# Fitting a nanobody to the rice TFIID subunit 1 bromodomain

A helical surface that mixes charged and nonpolar side chains poses two problems at once. A binder must shield the greasy parts from water while supplying partners for any polar groups it buries. Here the surface belongs to the bromodomain of transcription initiation factor TFIID subunit 1 from Oryza sativa subsp. japonica, and the binder is a nanobody.

Target sequence: KRHRGGEVELSNILEKIVDHLRTMSCSFLFRKPVTKKEAPDYFDIIERPMDLGTIRDKVRKMEYKNREDFRHDVAQIALNAHTYNLNRHPHIPPLADELLELCDYLLEES

Starting nanobody: DVQLVESGGGLVQPGGSLRLSCAASGFTLNDYFSGWFRQAPGKEREFIGGIRPRSDITYYAVSVKGRFTISRDNSKNTLYLQMNSLRPEDTAVYYCAAAKKKGLLEPSYFDYWGQGTLVTVSS

Predicted complex (target, then binder):
Amino acid sequence: KRHRGGEVELSNILEKIVDHLRTMSCSFLFRKPVTKKEAPDYFDIIERPMDLGTIRDKVRKMEYKNREDFRHDVAQIALNAHTYNLNRHPHIPPLADELLELCDYLLEES
Amino acid sequence: DVQLVESGGGLVQPGGSLRLSCAASGFTLNDYFSGWFRQAPGKEREFIGGIRPRSDITYYAVSVKGRFTISRDNSKNTLYLQMNSLRPEDTAVYYCAAAKKKGLLEPSYFDYWGQGTLVTVSS
């Protein structure tokens, strides 16, 4: 599928990317916002929560001006995972790193 | 004379295992993103996993993670899919595919395709 027009074409590409990320195994913990029931202290530690559901909503609202702004939010997921899970769940930060690596691979489209 | 040839499909019981092979000729598989798609009857072809060019980095769909393993043997120019703990919903035609350019993991972004091999999971 080919799109003309800068904002619509970017949003279509980003929506495909976030949808791919959401189907990959590395993303399963990052698809929805973390809740207080799951992690009662999360919002005391994490300044800017981010997840793929939120990113998808922003794509659909055309809130990203460029690929770098999109990448910045995916990178926030990885930063949050490292920050919160430093001494908690050592297997979680590598999944977020894998997610960001896949994101970078998909964004290198020619 | 580029060709991808899948083999190893067949009938298997739920919980069983099967190993698919994809022999590439006419190009060097290691220079391409290569992976597996599957297509169940009446459904669109879906990406299930792949391996990056010139690295061992692999990606898997959530539906197969922990059950399927992708590997590449560069000396045989062959891609493998080890399928364990098979379920009836894994029944599909499995396709090997390779992409020259980085990009989306959709069928339209893949340059070379095999003919497919049928995997049926049924008791």
């Amino acid at each position: 599928k080919r799109h003309r027009g800068g904002e619509v074409e970017l949003s279509n590409i980003l929506e495909k990317i976030v949808d791919h990320l959401r189907t990959m195994s590395c993303s399963f913990l990052f698809r929805k916002p973390v809740t207080k029931k799951e992690a009662p202290d999360y919002f005391d530690i994490i300044e800017r929560p981010m997840d793929l559901g939120t990113i998808r909503d922003k794509v659909r609202k055309m809130e990203y001006k460029n690929r770098e702004d999109f990448r910045h939010d995916v990178a926030q997921i990885a930063l949050n995972a490292h920050t919160y899970n430093l001494n908690r769940h050592p297997h979680i930060p590598p999944l977020a790193d894998e997610l960001l690596e896949l994101c970078d691979y998909l964004l290198e489209e020619s | 004379d580029v060709q991808l040839v899948e083999s190893g499909g067949g009938l298997v019981q739920p919980g069983g295992s099967l190993r698919l092979s994809c022999a590439a000729s006419g190009f060097t598989l290691n220079d391409y993103f290569s992976g597996w798609f599957r297509q169940a009857p009446g459904k669109e072809r879906e990406f299930i996993g792949g391996i990056r060019p010139r690295s061992d980095i692999t990606y898997y769909a959530v539906s197969v993670k922990g059950r399927f393993t992708i590997s590449r043997d560069n000396s045989k120019n062959t891609l493998y899919l080890q399928m364990n703990s098979l379920r009836p919903e894994d029944t599909a035609v499995y396709y090997c595919a390779a992409a020259k350019k980085k990009g989306l993991l959709e069928p339209s972004y893949f340059d070379y395709w095999g003919q497919g091999t049928l995997v049926t999971v049924s008791s």

Every structure and every effect on binding described here is a computer prediction, not a measurement. Residues are numbered sequentially along each chain, without an antibody numbering scheme, and CDR1, CDR2 and CDR3 are the nanobody's variable loops. A script makes each set of mutations on the working design, the best nanobody so far.

## Design 1: tyrosine 59 to valine, glutamate 106 to aspartate

Binder Tyr59 lies in CDR2 and Glu106 in CDR3. The starting nanobody has no reliable placement on the target, so neither has known partners. With both side chains shortened, predicted affinity falls. This variant cannot be placed either, leaving no contacts to explain the difference.

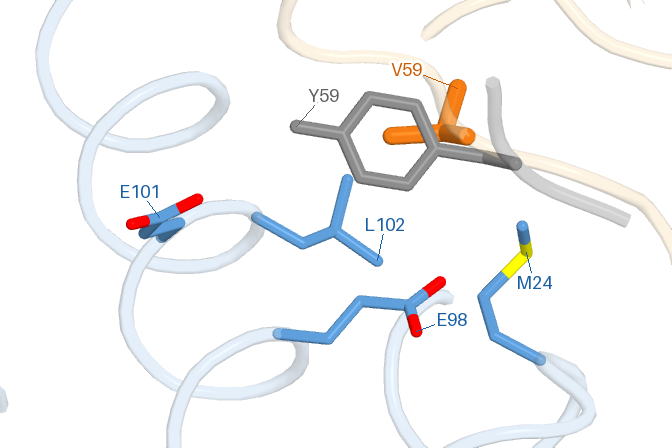
Tyrosine 59 to valine, with the old side chain gray, the new one orange, and target Met24, Glu98, Glu101 and Leu102 blue. In every panel, a dashed line is a polar contact in that particular model; the text follows the consensus of the predictions, so the two can differ.

## Design 2: arginine 54 to asparagine, leucine 105 to phenylalanine

These mutations remove a charge from CDR2 and put a ring in CDR3, again with no earlier contacts to consult. The variant ranks higher and becomes the working design.

A defined complex now appears. Binder Phe105 lies against target His20, Met24, Leu102, Tyr105 and Leu106, and its backbone hydrogen-bonds to His20. Binder Asn54 has no lasting partner. The ring probably helps by filling a largely nonpolar patch, although the two mutations are not tested separately.

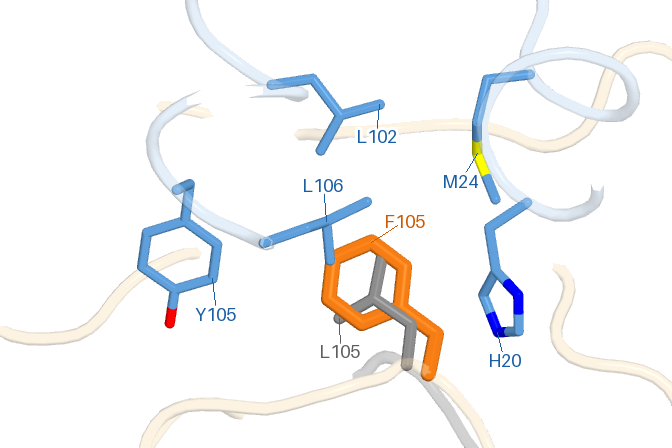
Leucine 105 to phenylalanine among target His20, Met24, Leu102, Tyr105 and Leu106.

## Design 3: phenylalanine 33 to leucine, lysine 102 to glycine

Phe33 in CDR1 rests on target Tyr105. Lys102 in CDR3 touches the same tyrosine and forms a salt bridge with target Glu108. Computed binding goes down sharply, and the nanobody's position becomes uncertain. Losing the ring, losing the charge or loosening the loop with glycine could each contribute.

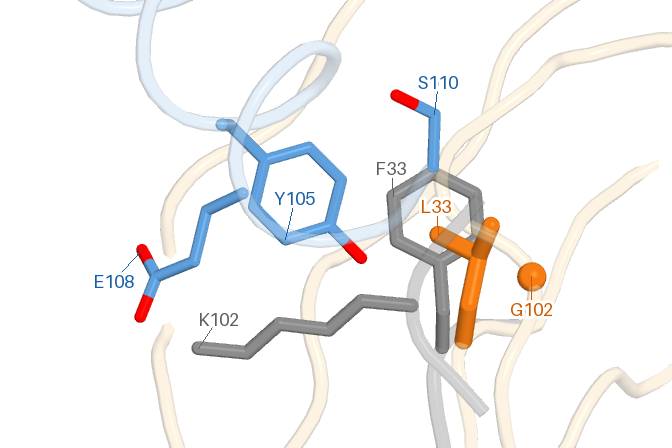
Lysine 102 to glycine and phenylalanine 33 to leucine, with target Tyr105, Glu108 and Ser110.

## Design 4: asparagine 30 to arginine, glutamate 106 to aspartate

Asn30 in CDR1 makes no consistent contact, whereas binder Glu106 pairs with target Lys16 and touches His20. The result is a poorer predicted binder, with no dependable geometry. Aspartate keeps the negative charge but is one carbon shorter, so it may struggle to reach the lysine.

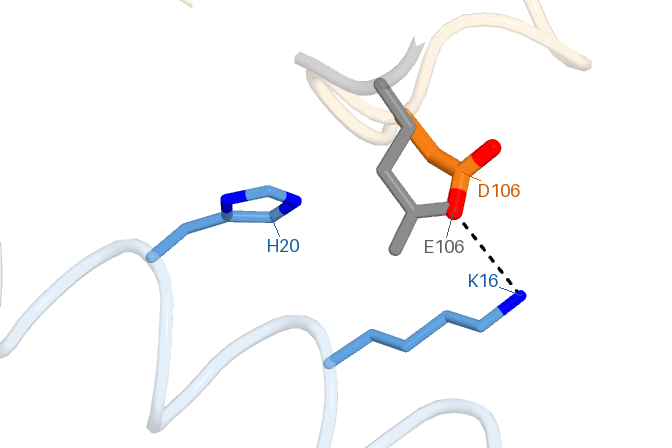
Glutamate 106 to aspartate beside target Lys16 and His20.

## Design 5: phenylalanine 33 to leucine, glycine 103 to aspartate

Binder Phe33 leans on target Tyr105, while Gly103 in CDR3 only grazes target Leu106. This pair comes out far behind in the prediction, and no clear complex forms. Leucine may cover the tyrosine less well, or aspartate may bring an unwelcome charge beside a nonpolar residue.

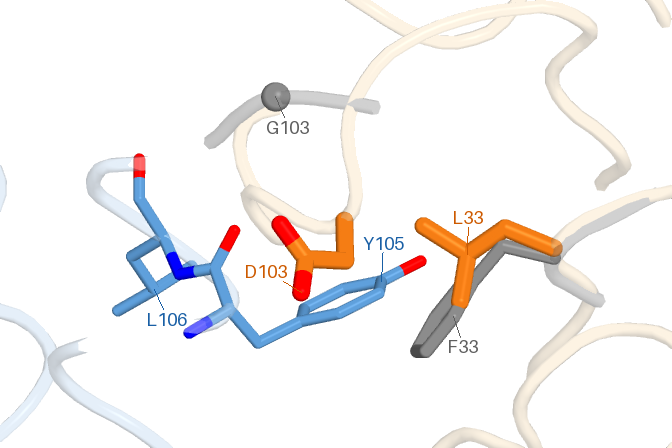
Glycine 103 to aspartate and phenylalanine 33 to leucine, overlaid on the earlier pose with target Tyr105 and Leu106.

## Design 6: phenylalanine 33 to methionine, phenylalanine 105 to leucine

Two binder rings are replaced: Phe33, which meets target Tyr105, and Phe105, which covers the patch around target Met24 and Leu102. Predicted affinity falls, and the placement is unresolved even though binder Asn54 remains. That fits a role for the ring at 105, but the methionine prevents a clean test.

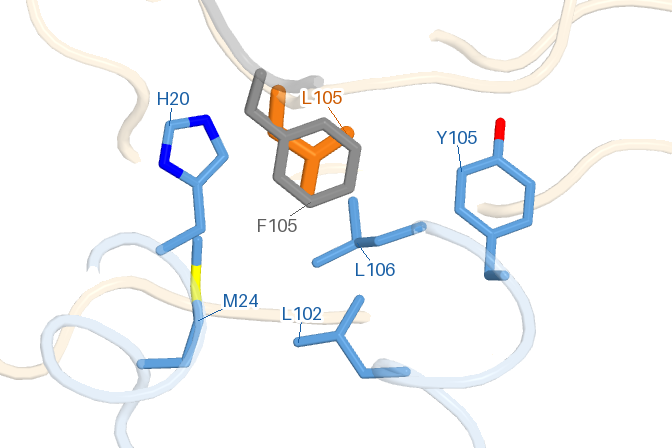
Phenylalanine 105 to leucine among target His20, Met24, Leu102, Tyr105 and Leu106.

## Design 7: leucine 104 to glutamine, glutamate 106 to serine

In CDR3, Leu104 sits against target Lys16 and Ile17, and Glu106 balances that lysine's charge. The variant ranks much lower and lacks a trustworthy pose. Lysine offers both a hydrocarbon stem and a charged tip, and these mutations plausibly weaken contact with both.

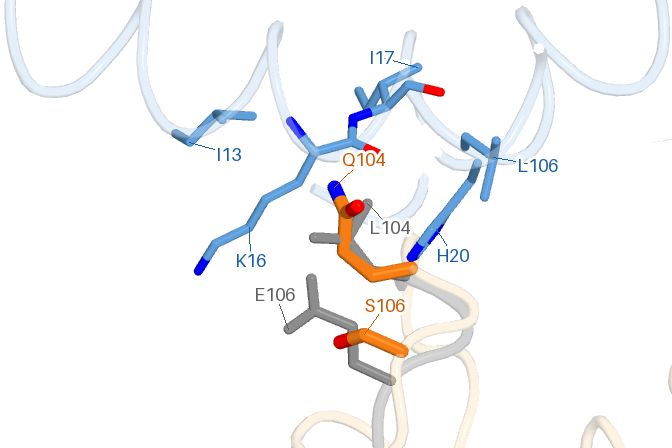
Leucine 104 to glutamine and glutamate 106 to serine, with target Ile13, Lys16, Ile17, His20 and Leu106.

## Design 8: threonine 58 to serine, tyrosine 59 to glutamine

In CDR2, Thr58 brushes target Glu98, while Tyr59 hydrogen-bonds to target Glu101 and lies on Leu102. Computed binding goes down steeply, leaving the interface undefined. Glutamine can donate a hydrogen bond, but it probably cannot replace tyrosine's reach and flat surface.

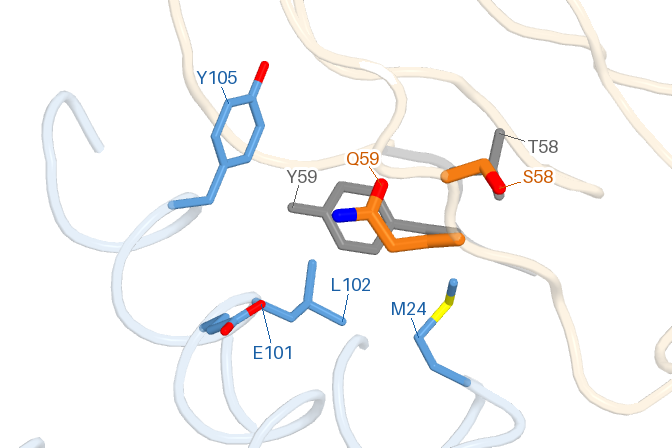
Tyrosine 59 to glutamine and threonine 58 to serine, with target Met24, Glu101, Leu102 and Tyr105.

## Design 9: phenylalanine 33 to methionine, phenylalanine 105 to tryptophan

Both binder phenylalanines touch target Tyr105, and Phe105 also fills the neighboring nonpolar patch. The changes give a much poorer predicted binder whose contacts cannot be assigned. Design 6 carries the same methionine and loses less, suggesting that oversized tryptophan suits position 105 even less than leucine does.

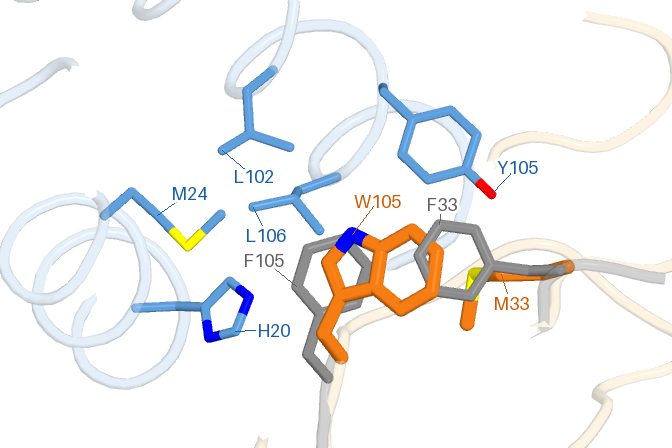
Phenylalanine 105 to tryptophan and phenylalanine 33 to methionine, with target His20, Met24, Leu102, Tyr105 and Leu106.

## Design 10: asparagine 54 to arginine, glutamate 106 to serine

Binder Asn54, which has no regular partner, reverts to its starting identity, and Glu106 gives up the carboxylate that meets target Lys16. Predicted affinity falls a long way, with no settled arrangement. The missing salt bridge is the simpler explanation, though the returning arginine may also matter.

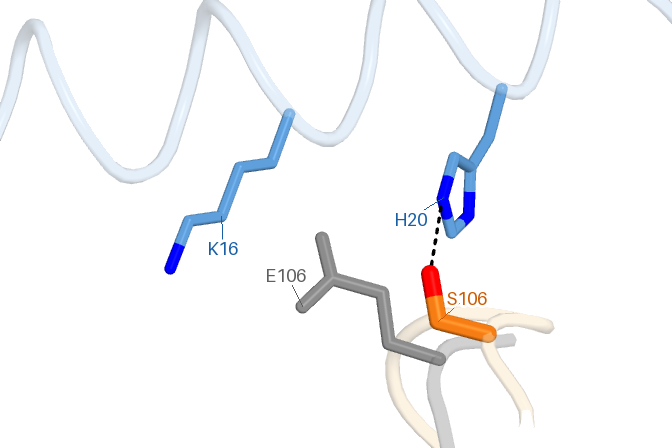
Glutamate 106 to serine beside target Lys16 and His20.

## Design 11: phenylalanine 33 to tryptophan, tyrosine 59 to serine

The binder ring that meets target Tyr105 grows, while the one that meets target Glu101 and Leu102 is removed. In the prediction this design comes out far behind and cannot be positioned reliably. Serine is probably too short for tyrosine's job, and tryptophan may add crowding.

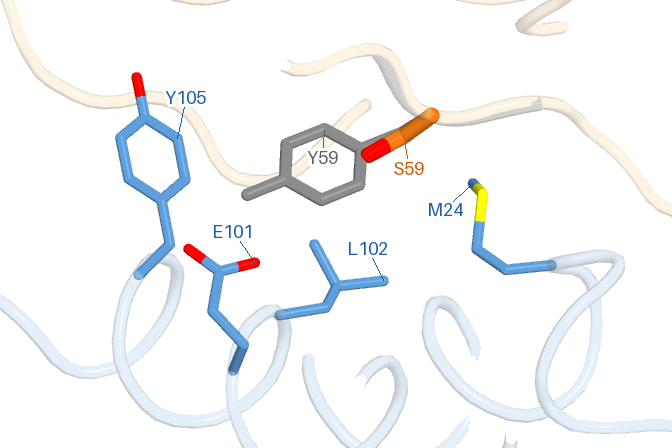
Tyrosine 59 to serine, overlaid on the earlier pose with target Met24, Glu101, Leu102 and Tyr105.

## Design 12: threonine 58 to lysine, glutamate 106 to histidine

Binder Thr58 just reaches target Glu98, and binder Glu106 contacts target Lys16 and His20. The design ranks far lower, its orientation uncertain. Histidine is mostly neutral and is unlikely to replace an acid beside lysine. Any attraction between the new Lys58 and target Glu98 appears insufficient to compensate.

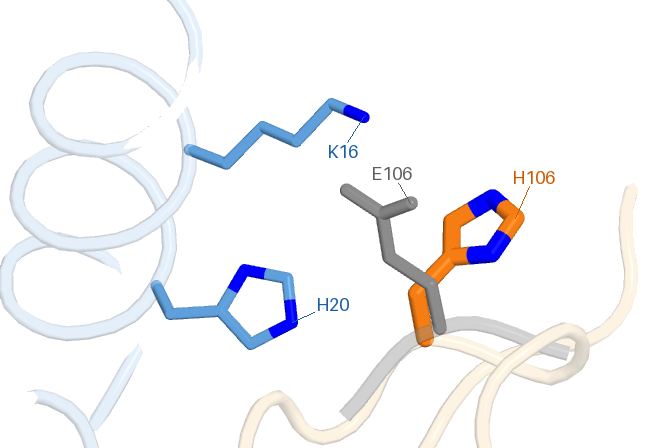
Glutamate 106 to histidine beside target Lys16 and His20.

## Design 13: isoleucine 57 to aspartate, tyrosine 59 to tryptophan

Ile57 in CDR2 skims target Glu101, the hydrogen-bond partner of binder Tyr59. Computed binding goes down, and no convincing complex emerges. Aspartate may repel the glutamate, while tryptophan keeps an aromatic face but moves the hydrogen-bond donor.

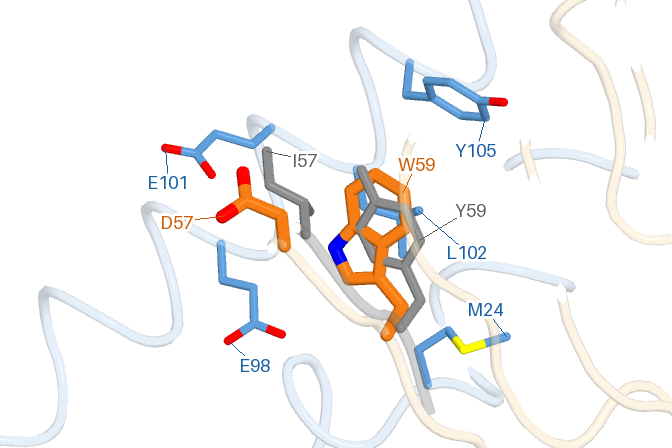
Tyrosine 59 to tryptophan and isoleucine 57 to aspartate, with target Met24, Glu98, Glu101, Leu102 and Tyr105.

## Design 14: tyrosine 59 to lysine, glycine 103 to valine

Binder Tyr59 spans target Glu101 and Leu102, and binder Gly103 lightly touches target Leu106. Predicted affinity falls heavily, with no interpretable interface. Lysine could in principle pair with the glutamate, but it lacks a ring, and branched valine may restrict a loop shape that glycine allows.

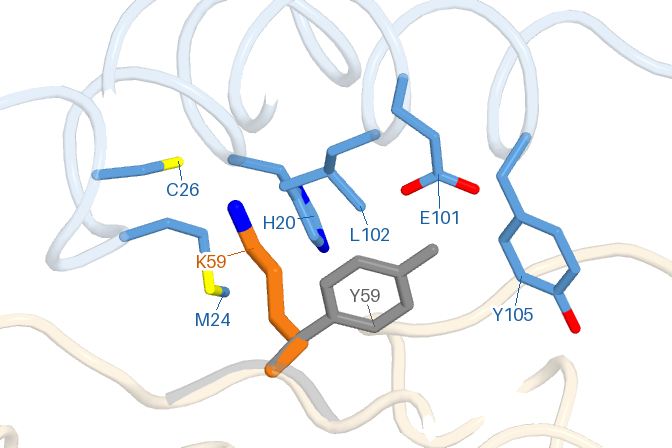
Tyrosine 59 to lysine, overlaid on the earlier pose with target His20, Met24, Cys26, Glu101, Leu102 and Tyr105.

## Design 15: arginine 52 to histidine, proline 53 to tryptophan

In CDR2, Arg52 forms a salt bridge with target Glu101 and rests on target Tyr105, which binder Pro53 grazes. The variant comes out about level in the prediction, so the working design stays.

The nanobody now sits differently, with His52 hydrogen-bonding to target Thr83 and Trp53 lying against it. A similar rank therefore does not show that the earlier interface tolerates these mutations.

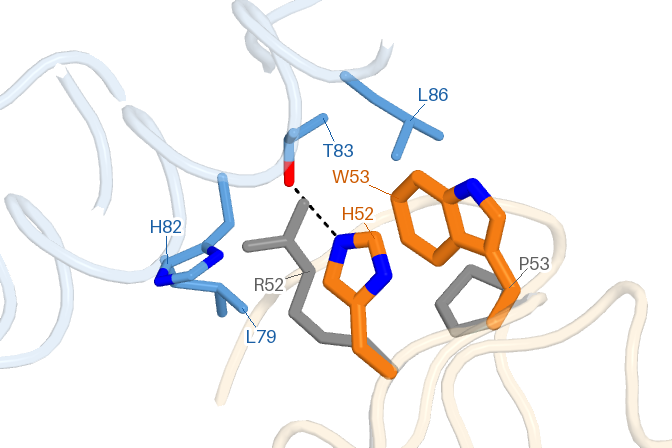
Arginine 52 to histidine and proline 53 to tryptophan, with the old binder overlaid on the new pose near target Leu79, His82, Thr83 and Leu86.

## Design 16: asparagine 30 to arginine, alanine 99 to arginine

Neither Asn30 in CDR1 nor Ala99 in CDR3 has a steady partner on the target. With arginine at both positions, predicted affinity rises greatly, and this becomes the working design.

Binder Arg99 forms a salt bridge with target Glu109, while Arg30 remains unengaged. Binder Lys102 shifts from target Tyr105 and Glu108 to lie against Glu109, and binder Gly103 gains a backbone-to-backbone hydrogen bond with that same residue. Elsewhere, binder Tyr59 gains contact with target Tyr105, and binder Val62 loses contact with target Ser25.

The long arginine at 99 probably secures CDR3 to an acid that alanine cannot reach. Arg30 also occurs in the lower-ranking design 4, which makes it the less likely cause without excluding a contribution.

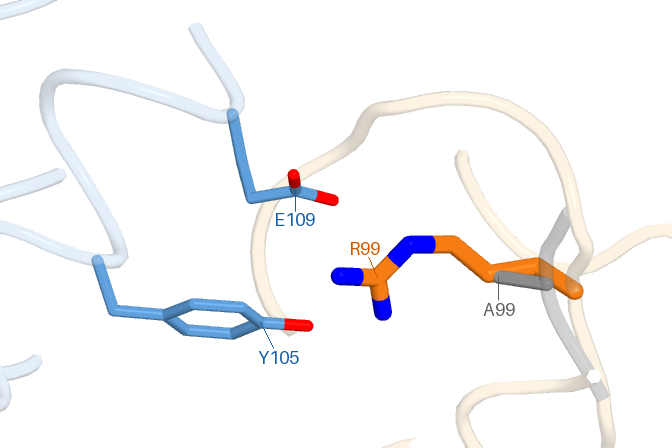
Alanine 99 to arginine beside target Tyr105 and Glu109.

## Design 17: proline 53 to glutamine, glycine 103 to asparagine

Binder Pro53 makes glancing contact with target Tyr105, and the backbone of binder Gly103 bonds to that of target Glu109. The variant is a far poorer predicted binder.

Both new side chains touch and hydrogen-bond to target Tyr105, with Asn103 bonding to its backbone. Binder Glu106 also gains contact with target His20, and binder Tyr109 bonds to target Lys16. However, binder Arg99 and Lys102 lose their hold on target Glu109, and binder Val62 no longer rests on target Thr23. The new contacts apparently fail to repay the disruption around Glu109.

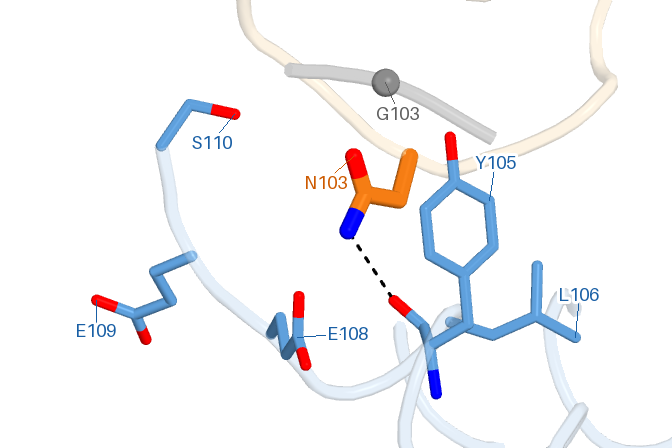
Glycine 103 to asparagine, with target Tyr105, Leu106, Glu108, Glu109 and Ser110.

## What this target wants from a binder

Design 16 is the best overall and ranks far above the start in predicted binding. It carries arginine 54 to asparagine, leucine 105 to phenylalanine, asparagine 30 to arginine and alanine 99 to arginine, and its interface is modelled with confidence.

Final nanobody: DVQLVESGGGLVQPGGSLRLSCAASGFTLRDYFSGWFRQAPGKEREFIGGIRPNSDITYYAVSVKGRFTISRDNSKNTLYLQMNSLRPEDTAVYYCAARKKKGLFEPSYFDYWGQGTLVTVSS

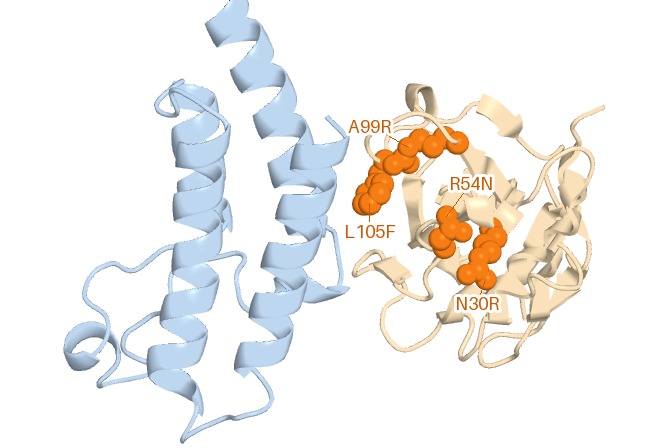
The final complex, with the target pale blue, the binder pale orange and side chains that differ from the start as orange spheres.

The predictions favor a nonpolar center flanked by charge pairs. Binder Phe105 covers target His20, Met24, Leu102 and Leu106, with binder Leu104 extending the cover to target Ile17. Binder Phe33 and Tyr59 meet target Tyr105, and Tyr59 also hydrogen-bonds to target Glu101. Around them, long charged side chains are favored: binder Arg52, Arg99 and Glu106 pair with target Glu101, Glu109 and Lys16, respectively. The nanobody framework adds Phe47, Tyr60, Val62 and Lys65 along target Thr23 to Ser25, partly through backbone hydrogen bonds.

In this pose, the predictions disfavor designs that resize or remove the binder's rings at 33, 59 and 105, shorten or neutralize Glu106, make Leu104 polar, strip Lys102 to glycine, or give Gly103 a side chain. Because every design changes two residues, each of these preferences remains an inference.